The starting design is an antibody Fv that sits on a nuclear transport factor 2 family protein from Acetobacteraceae, with its third heavy-chain loop (CDR-H3) tucked between a helix and several strands. All structures here are computer models, and every binding outcome is a prediction drawn from them rather than a measurement.

Target sequence: MAIDLPPPIAHFIETTNTGDTANFLNCFTADAFLADWGRNYQGKAGIARWNRSDNIGVHAYLVPLEVHMITTGYSVTIKVTGKGFNGVGTMKFQLQDNQIVGLIIE

Starting design: VH: EVQLVESGGGLVKPGGSLKLSCAASGFDSDDYWMSWVRQTPEKRLELVAHINDEGDSTYYPDTVKGRFTISRDNAKNTLYLQMSSLKSEDTAMYYCTRDASFLHPKSYWGQGTTLTVSS VL: DIVMTQSHKFMSTSVGDRVSITCKASQDISLSLAWYQQRPGQSPKLLIYSASNRATGVPDRFTGSGSGTDFTFTISSVQAEDLAVYYCQQKKTSLITFGGGTKLEIK

Folding the sequences together gives this model.
């Protein structure tokens, strides 16, 4: 049963899982931010570095388990599967105009 | 195989200066955030400095801010810690570390290099 | 700075016992907490990340729980090789901080 996600979040997951780097970056606004365990990345250029070092570039595979609204946007419980790592954590997405303006990974 | 090898530790008098180096191998350092973490004789672990992948953002706790400078030379795969105005409280084992991330949750630590600050 | 507090500096236990080590954050860190093991003469080793996920190769007897400000690390059946100091660490911010450590002694 598919989890019903806002379109930019669904697109983020789909492009990650298919390795589609160009469309992955189009999920974000030009000045979006990303925070991953105290590491901060700014803009599409920063998010591209994160994507190379920590996401598509390491062949991450993301399985959404739950989604709910929070005051700043959406909180998604994500299972990560793949070579050498498996875990469950939370991605908090901030959206504006059907794009991601912020992503906080916990 | 990822390896981090610290060097440059030693005995220094209070007020002195010393530069630590960390040679990284088995990965491109320009892809990762890196840190210096020290362990005091009382076994406390303390972040000393944190630097982003490009080397243009740095973070220091108040205990060392203004006295310590983290830097990196990504062409040499090397991390540095320049220390000045050293105090006896800076006596510790200094570890070089590579940050873990949610999607790549592996933490790498060197074997450490010892700094002793005493008269 | 986010202060991480481990209330017990020492804990004594026996092989086969269940032991729990607590860690409290001075402010909400959600799930951004890790647990490290440092055996004598070794560098710290990551055991638990995001409060409850075991790192690769970490035995099932090690578990973590909690969120927000209160966290617990549990060894369900202590082994002799678990003699170590255990540290919590927050990674909510770029100024990461550690708890003071809890030394587990095996009698």

Residues are numbered sequentially along each chain, not by an antibody scheme. Heavy-chain F102 lies against a largely nonpolar target surface that includes W37, V80, V88 and I105, while heavy-chain L103 reaches the target's helix. Heavy-chain D53 and E54 form salt bridges with target R49, and the light chain adds packing and hydrogen bonds alongside. Each candidate is made from, and compared with, the best design so far, called the baseline.

## Candidate 1: heavy-chain 101

Q: What does heavy-chain S101K, in CDR-H3, do to predicted binding?

A: The candidate ranks worse, and the baseline stays. Serine hydrogen-bonds to target R39 and D54. Lysine makes a salt bridge with D54 and a hydrogen bond to the target's S53 backbone, but brings its positive charge close to R39. Neighboring heavy-chain L103 also trades target W50, N55 and V80 for V58 and F85. Repulsion and disturbed packing probably outweigh the new salt bridge.

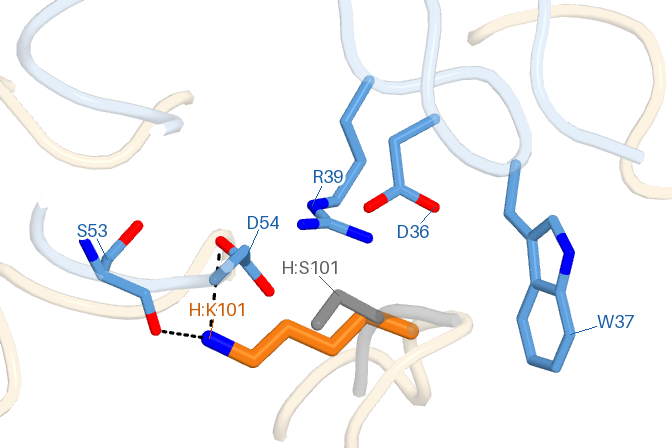
Heavy-chain S101K is shown near target R39, S53 and D54, with the old side chain gray, the new one orange and target residues blue. Each close-up shows one of several predicted models, with close polar atoms joined by dashes; a bond that most other predictions lack is treated as absent in the text.

## Candidate 2: heavy-chain 59 and light-chain 49

Q: How does heavy-chain Y59F, in CDR-H2, fare together with the framework edit light-chain Y49K?

A: The pair scores far below the baseline and is dropped. Heavy-chain Y59 only grazes target N40, and phenylalanine makes no lasting contact. Light-chain Y49 packs against target W37 and hydrogen-bonds to the N86 backbone, whereas lysine rests only on target F85. Heavy-chain P105 loses W37 too. Removing an aromatic partner of W37 seems the likelier cause, though neither edit is tested alone.

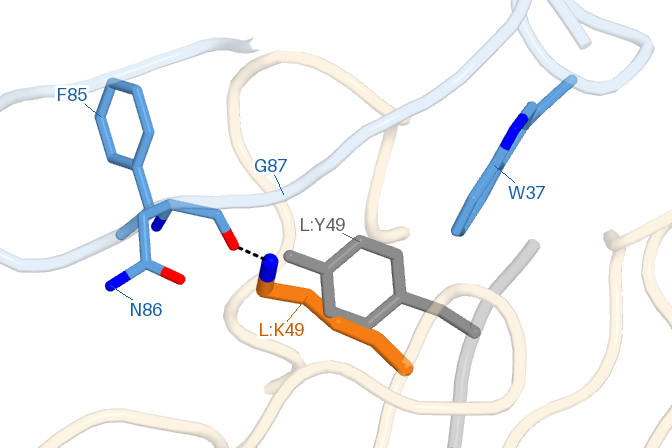
Light-chain Y49K is shown with target W37, F85, N86 and G87.

## Candidate 3: heavy-chain 33

Q: What follows from heavy-chain W33N, which puts a small amide in place of a large ring in CDR-H1?

A: This candidate is expected to be a much weaker binder, so tryptophan stays. The ring lies against target R39 and N40. Asparagine gives up both contacts for a hydrogen bond to target Y41. A broad aromatic face suits arginine's flat, charged group, and one polar contact apparently cannot replace it.

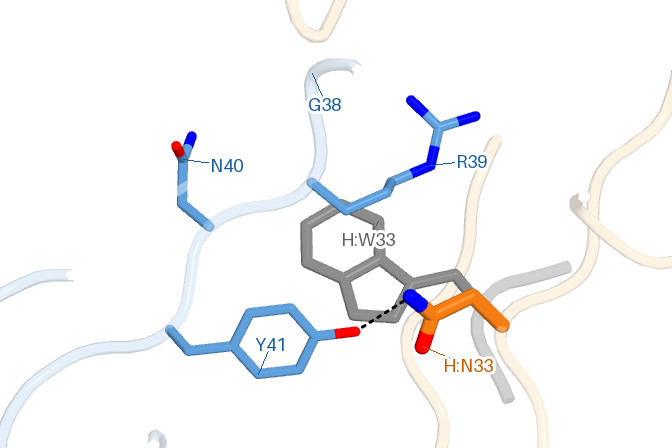
Heavy-chain W33N is shown with target R39, N40 and Y41.

## Candidate 4: heavy-chain 102

Q: How does the design respond to heavy-chain F102L, in the middle of CDR-H3?

A: It ranks about the same, and the baseline is unchanged. Leucine keeps phenylalanine's contacts with target W37, V80, G89 and I105, but loses V88, M91 and the backbone hydrogen bond to target D36. Covering the core of this patch with a nonpolar side chain appears sufficient, even without a ring.

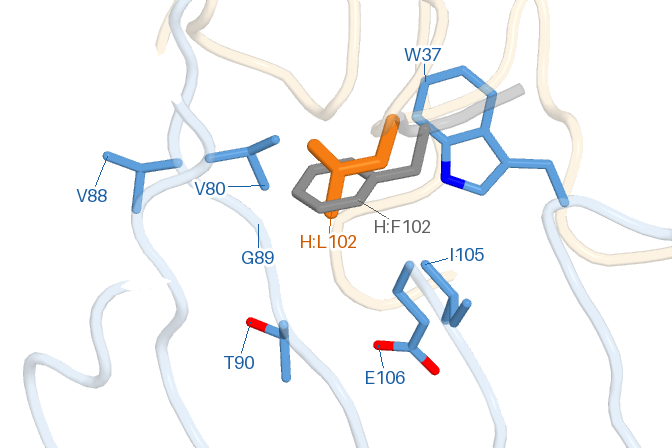
Heavy-chain F102L is shown among target W37, V80, V88, G89 and I105.

## Candidate 5: heavy-chain 100

Q: What happens when heavy-chain A100G removes a methyl group from CDR-H3?

A: The candidate scores above the baseline and replaces it. Alanine packs against target W37. Glycine loses that contact, but its backbone hydrogen-bonds to target R39. Glycine allows backbone shapes that other residues resist, which may let the loop settle into this bond.

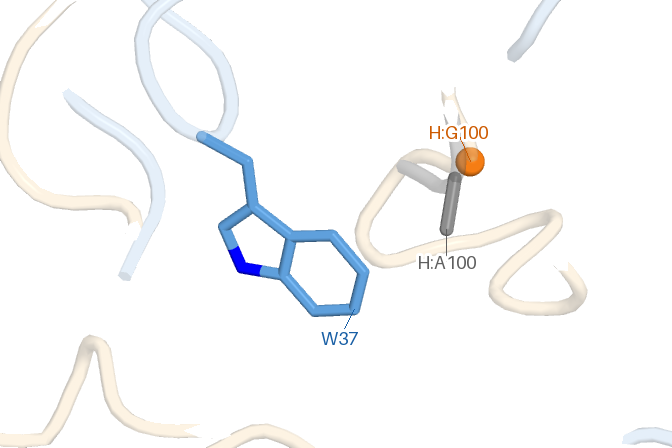
Heavy-chain A100G is shown beside target W37.

## Candidate 6: heavy-chain 105

Q: With glycine now at heavy-chain 100, where does heavy-chain P105L, later in the same loop, leave the design?

A: It is expected to be a weaker binder, and the edit is discarded. Proline touches target W37, and leucine touches both W37 and F85, although light-chain N53 loses target G87. The contacts alone do not explain the decline. Proline restricts the backbone, so it may be holding CDR-H3 in a useful shape.

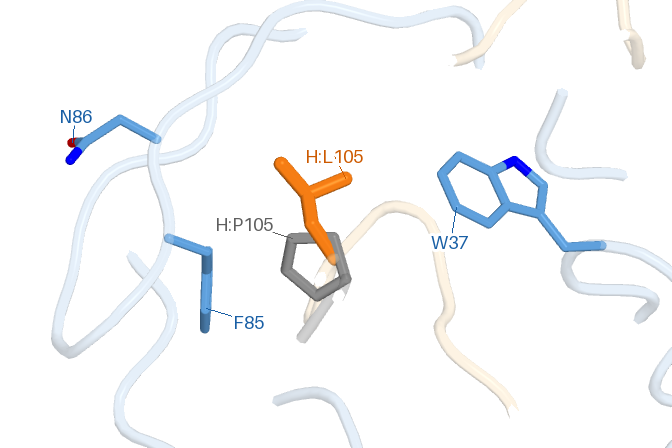
Heavy-chain P105L is shown with target W37, F85 and N86.

## Candidate 7: light-chain 91

Q: What is the effect of light-chain K91W, which places an aromatic ring in CDR-L3?

A: The design ranks worse, and lysine is kept. Both residues pack against target W37 and make a backbone-to-backbone hydrogen bond with target G38. Elsewhere, light-chain S30 gains a hydrogen bond to target K92, while heavy-chain L103 loses target N55 and light-chain N53 loses target G87. These small, mixed shifts offer no clear explanation.

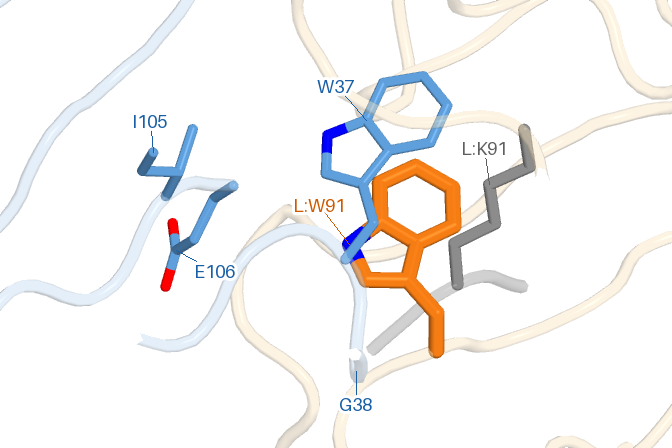
Light-chain K91W is shown with target W37, G38, I105 and E106.

## Candidate 8: heavy-chain 100 and 104

Q: How does heavy-chain G100P/H104R, a double edit in CDR-H3, compare?

A: It scores about level with the baseline and is not adopted. Proline exchanges glycine's hydrogen bond to target R39 for packing against target W37. Arginine leaves histidine's contact with target V58, hydrogen-bonds to the target's S53 backbone and forms a salt bridge with target D54, while nearing the like charge of R39. Gains and losses may cancel, but the two edits cannot be separated.

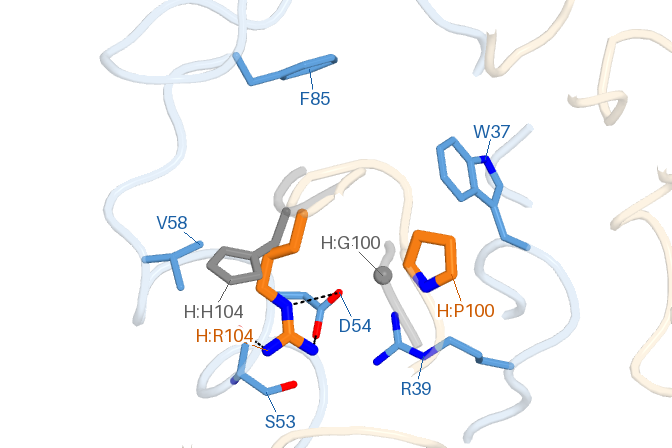
Heavy-chain G100P/H104R is shown with target W37, R39, S53, D54 and V58.

## Candidate 9: light-chain 53 and 91

Q: What comes of light-chain N53W/K91H, which puts rings into CDR-L2 and CDR-L3?

A: The candidate scores below the baseline and is set aside. Tryptophan keeps asparagine's packing on target G87 and V88 but lacks its hydrogen bond to the V88 backbone. Histidine still touches target W37 but loses the backbone bond to G38. Light-chain S30 and S94 also lose their hydrogen bonds to target E106 and N40, respectively. This thinner polar network plausibly explains the result, whichever edit causes it.

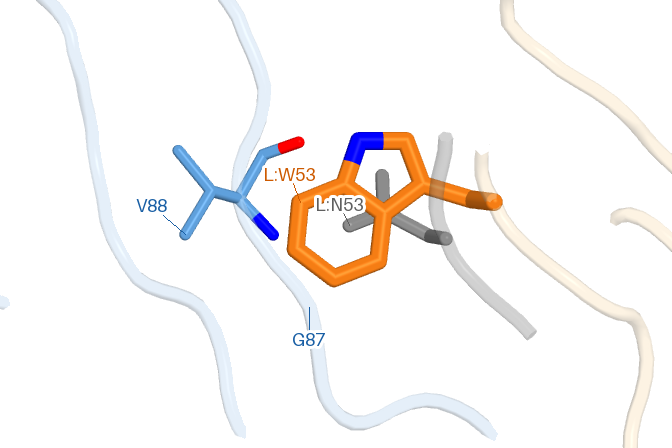
Light-chain N53W is shown with target G87 and V88.

## Candidate 10: heavy-chain 103 and light-chain 30

Q: What results from combining heavy-chain L103R, in CDR-H3, with light-chain S30F, in CDR-L1?

A: The combination ranks far worse and is not kept. Leucine nestles among target W50, D54, N55, A60 and V80, whereas arginine touches only target F85. Phenylalanine replaces serine's hydrogen bond to target E106 with packing on a different patch, including target F33, I70 and F93. The whole binder shifts, and heavy-chain G100 loses its bond to target R39. A long, charged side chain may fit poorly in leucine's partly nonpolar pocket, but either edit could drive the movement.

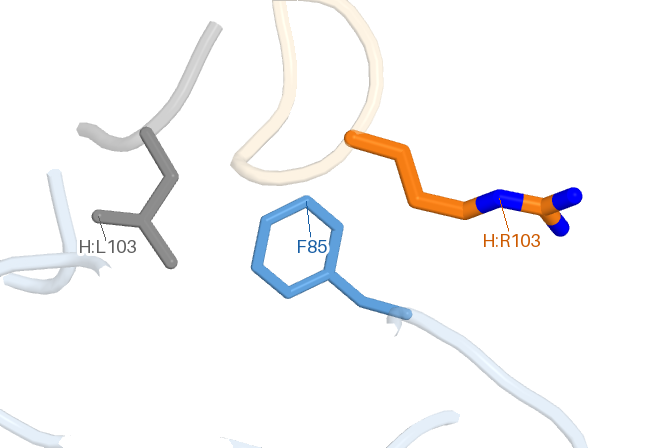
Heavy-chain L103R is shown near target F85, with the old binder laid onto the new pose.

## Candidate 11: heavy-chain 31 and 101

Q: How does heavy-chain D31Y/S101G, which enlarges a CDR-H1 residue and shrinks one in CDR-H3, perform?

A: It is expected to be a stronger binder and becomes the baseline. Aspartate merely brushes target S53, while tyrosine packs against R52 on the target's helix, pairing a ring with an arginine. Glycine gives up serine's hydrogen bond to target D54 and only skims its surroundings. Heavy-chain H104 hydrogen-bonds to D54 in this design. New packing, a freer loop or both could account for the gain.

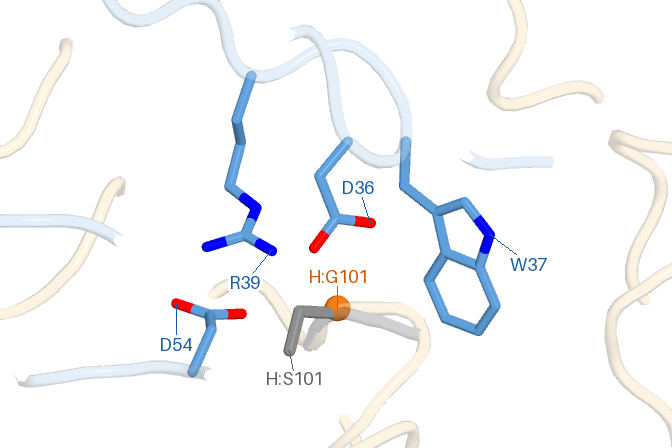
Heavy-chain S101G is shown with target D36, W37, R39 and D54.

## Candidate 12: heavy-chain 102 and 104

Q: On this baseline, what does heavy-chain F102L/H104N do within CDR-H3?

A: It ranks roughly even, so neither edit is carried forward. Leucine loses target F85 and V88 but keeps W37, V80, G89, I105 and the backbone bond to D36. Asparagine packs against target D54 as histidine does, but hydrogen-bonds to the target's S53 backbone instead of D54. Both replacements seem to preserve the main roles of these positions.

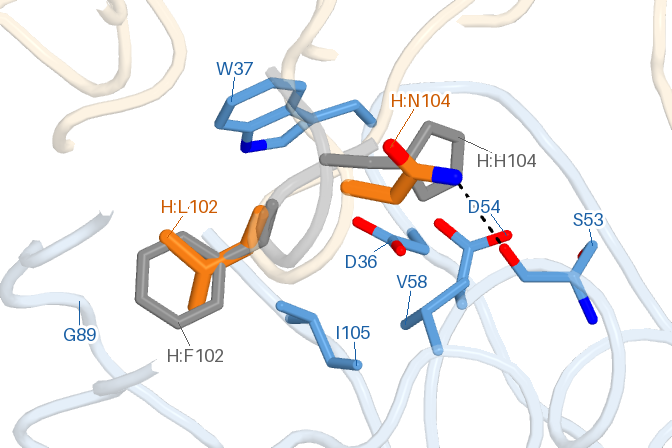
Heavy-chain F102L/H104N is shown with target D36, W37, S53, D54, G89 and I105.

## Candidate 13: light-chain 91

Q: What does light-chain K91L, a branched nonpolar residue in CDR-L3, bring?

A: The candidate scores far below the baseline, and lysine remains. Lysine contacts target W37 and G38, but the leucine variant has no reliably modeled position on the target, so its contacts cannot be read. Together with the tryptophan and histidine candidates, this suggests that lysine's slender shape or its charge suits the spot beside W37.

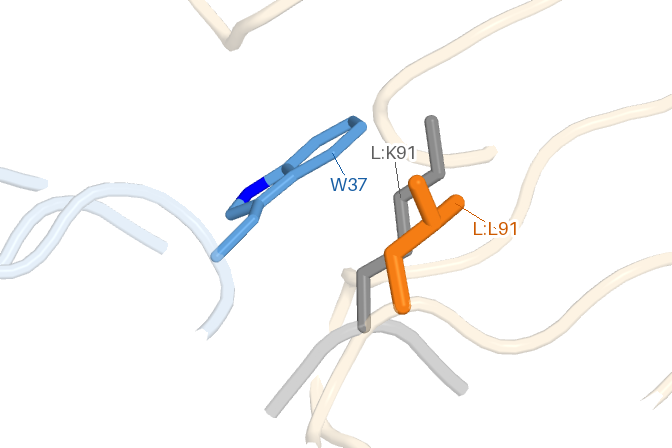
Light-chain K91L is shown with target W37.

## Candidate 14: heavy-chain 104

Q: How does heavy-chain H104N fare by itself in CDR-H3?

A: It scores about the same, and histidine stays. The hydrogen bond again moves from target D54 to the S53 backbone, while packing on D54 persists. Heavy-chain D30 gains a backbone bond to target R52, and heavy-chain D99 loses target R39. Either polar side chain appears adequate beside the helix.

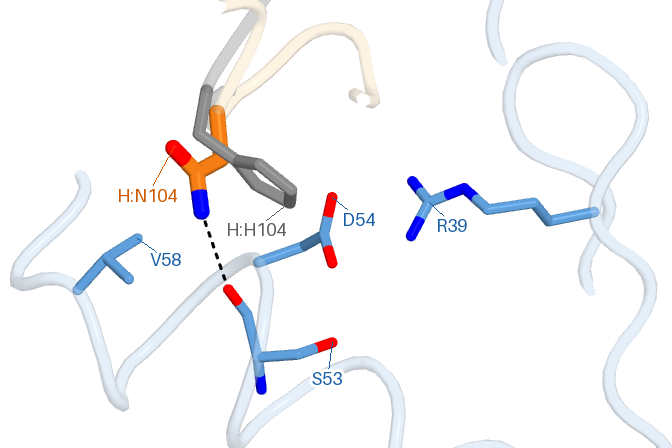
Heavy-chain H104N is shown with target R39, S53, D54 and V58.

## Candidate 15: heavy-chain 105

Q: What happens when heavy-chain P105M puts a long, flexible side chain into CDR-H3?

A: The design is expected to be a much weaker binder, and proline is retained. Proline now packs against target W37 and F85, while methionine keeps only W37. Despite a few new contacts elsewhere, heavy-chain F102 loses W37, heavy-chain D99 loses target R39, and heavy-chain H104 loses its hydrogen bond to target D54. As with leucine here, the likely lesson is that proline organizes the loop.

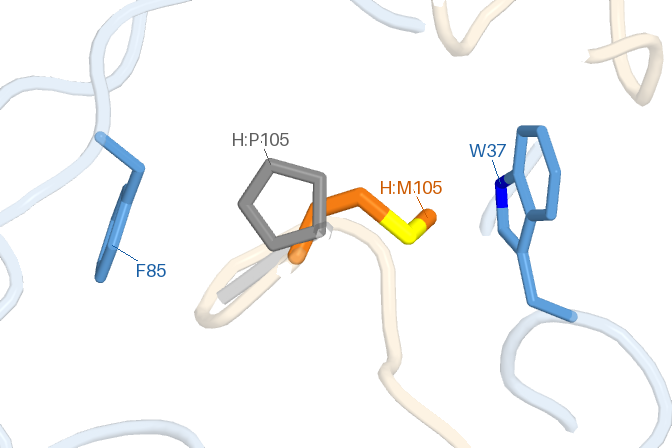
Heavy-chain P105M is shown with target W37 and F85.

## The resulting design

The best design overall is candidate 11, which carries heavy-chain D31Y/A100G/S101G. It ranks far better than the start, and its interface is predicted with confidence.

Final design: VH: EVQLVESGGGLVKPGGSLKLSCAASGFDSDYYWMSWVRQTPEKRLELVAHINDEGDSTYYPDTVKGRFTISRDNAKNTLYLQMSSLKSEDTAMYYCTRDGGFLHPKSYWGQGTTLTVSS VL: DIVMTQSHKFMSTSVGDRVSITCKASQDISLSLAWYQQRPGQSPKLLIYSASNRATGVPDRFTGSGSGTDFTFTISSVQAEDLAVYYCQQKKTSLITFGGGTKLEIK

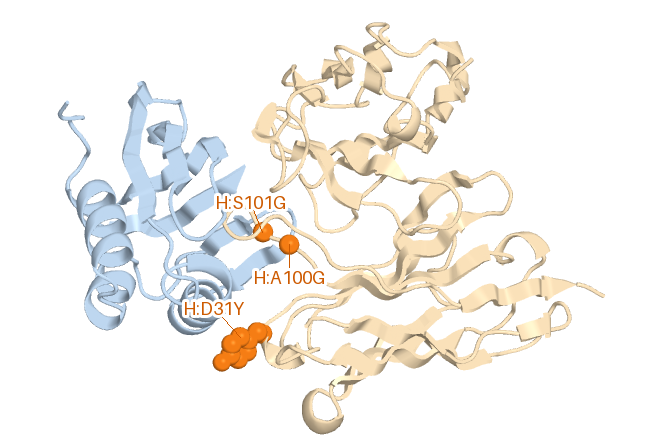
The whole final complex is shown with the target pale blue, the binder pale orange and the side chains that differ from the start as orange spheres.

## What this target wants

The predictions favor a binder that surrounds target W37 and covers the nonpolar surface beside it. Heavy-chain 102 takes phenylalanine or leucine, and heavy-chain 105 does best as proline. Light-chain K91 outperforms each replacement tried. Heavy-chain L103 and light-chain Y49 also look worth keeping, though each is changed only alongside another edit.

Around the target's arginines, the models favor heavy-chain W33 against R39 and glycine at heavy-chain 100. Tyrosine at heavy-chain 31, against R52, and glycine at heavy-chain 101 are favored as a pair. Heavy-chain 104 accepts histidine or asparagine near target D54. The acidic heavy-chain D53 and E54 keep their salt bridges with target R49, but are untested.

The predictions argue against lysine at heavy-chain 101, close to target R39, and against removing the ring at heavy-chain 33 or the proline at heavy-chain 105. They also suggest caution about trading the light chain's hydrogen bonds for bulk, since a larger side chain or an added contact does not reliably improve predicted binding.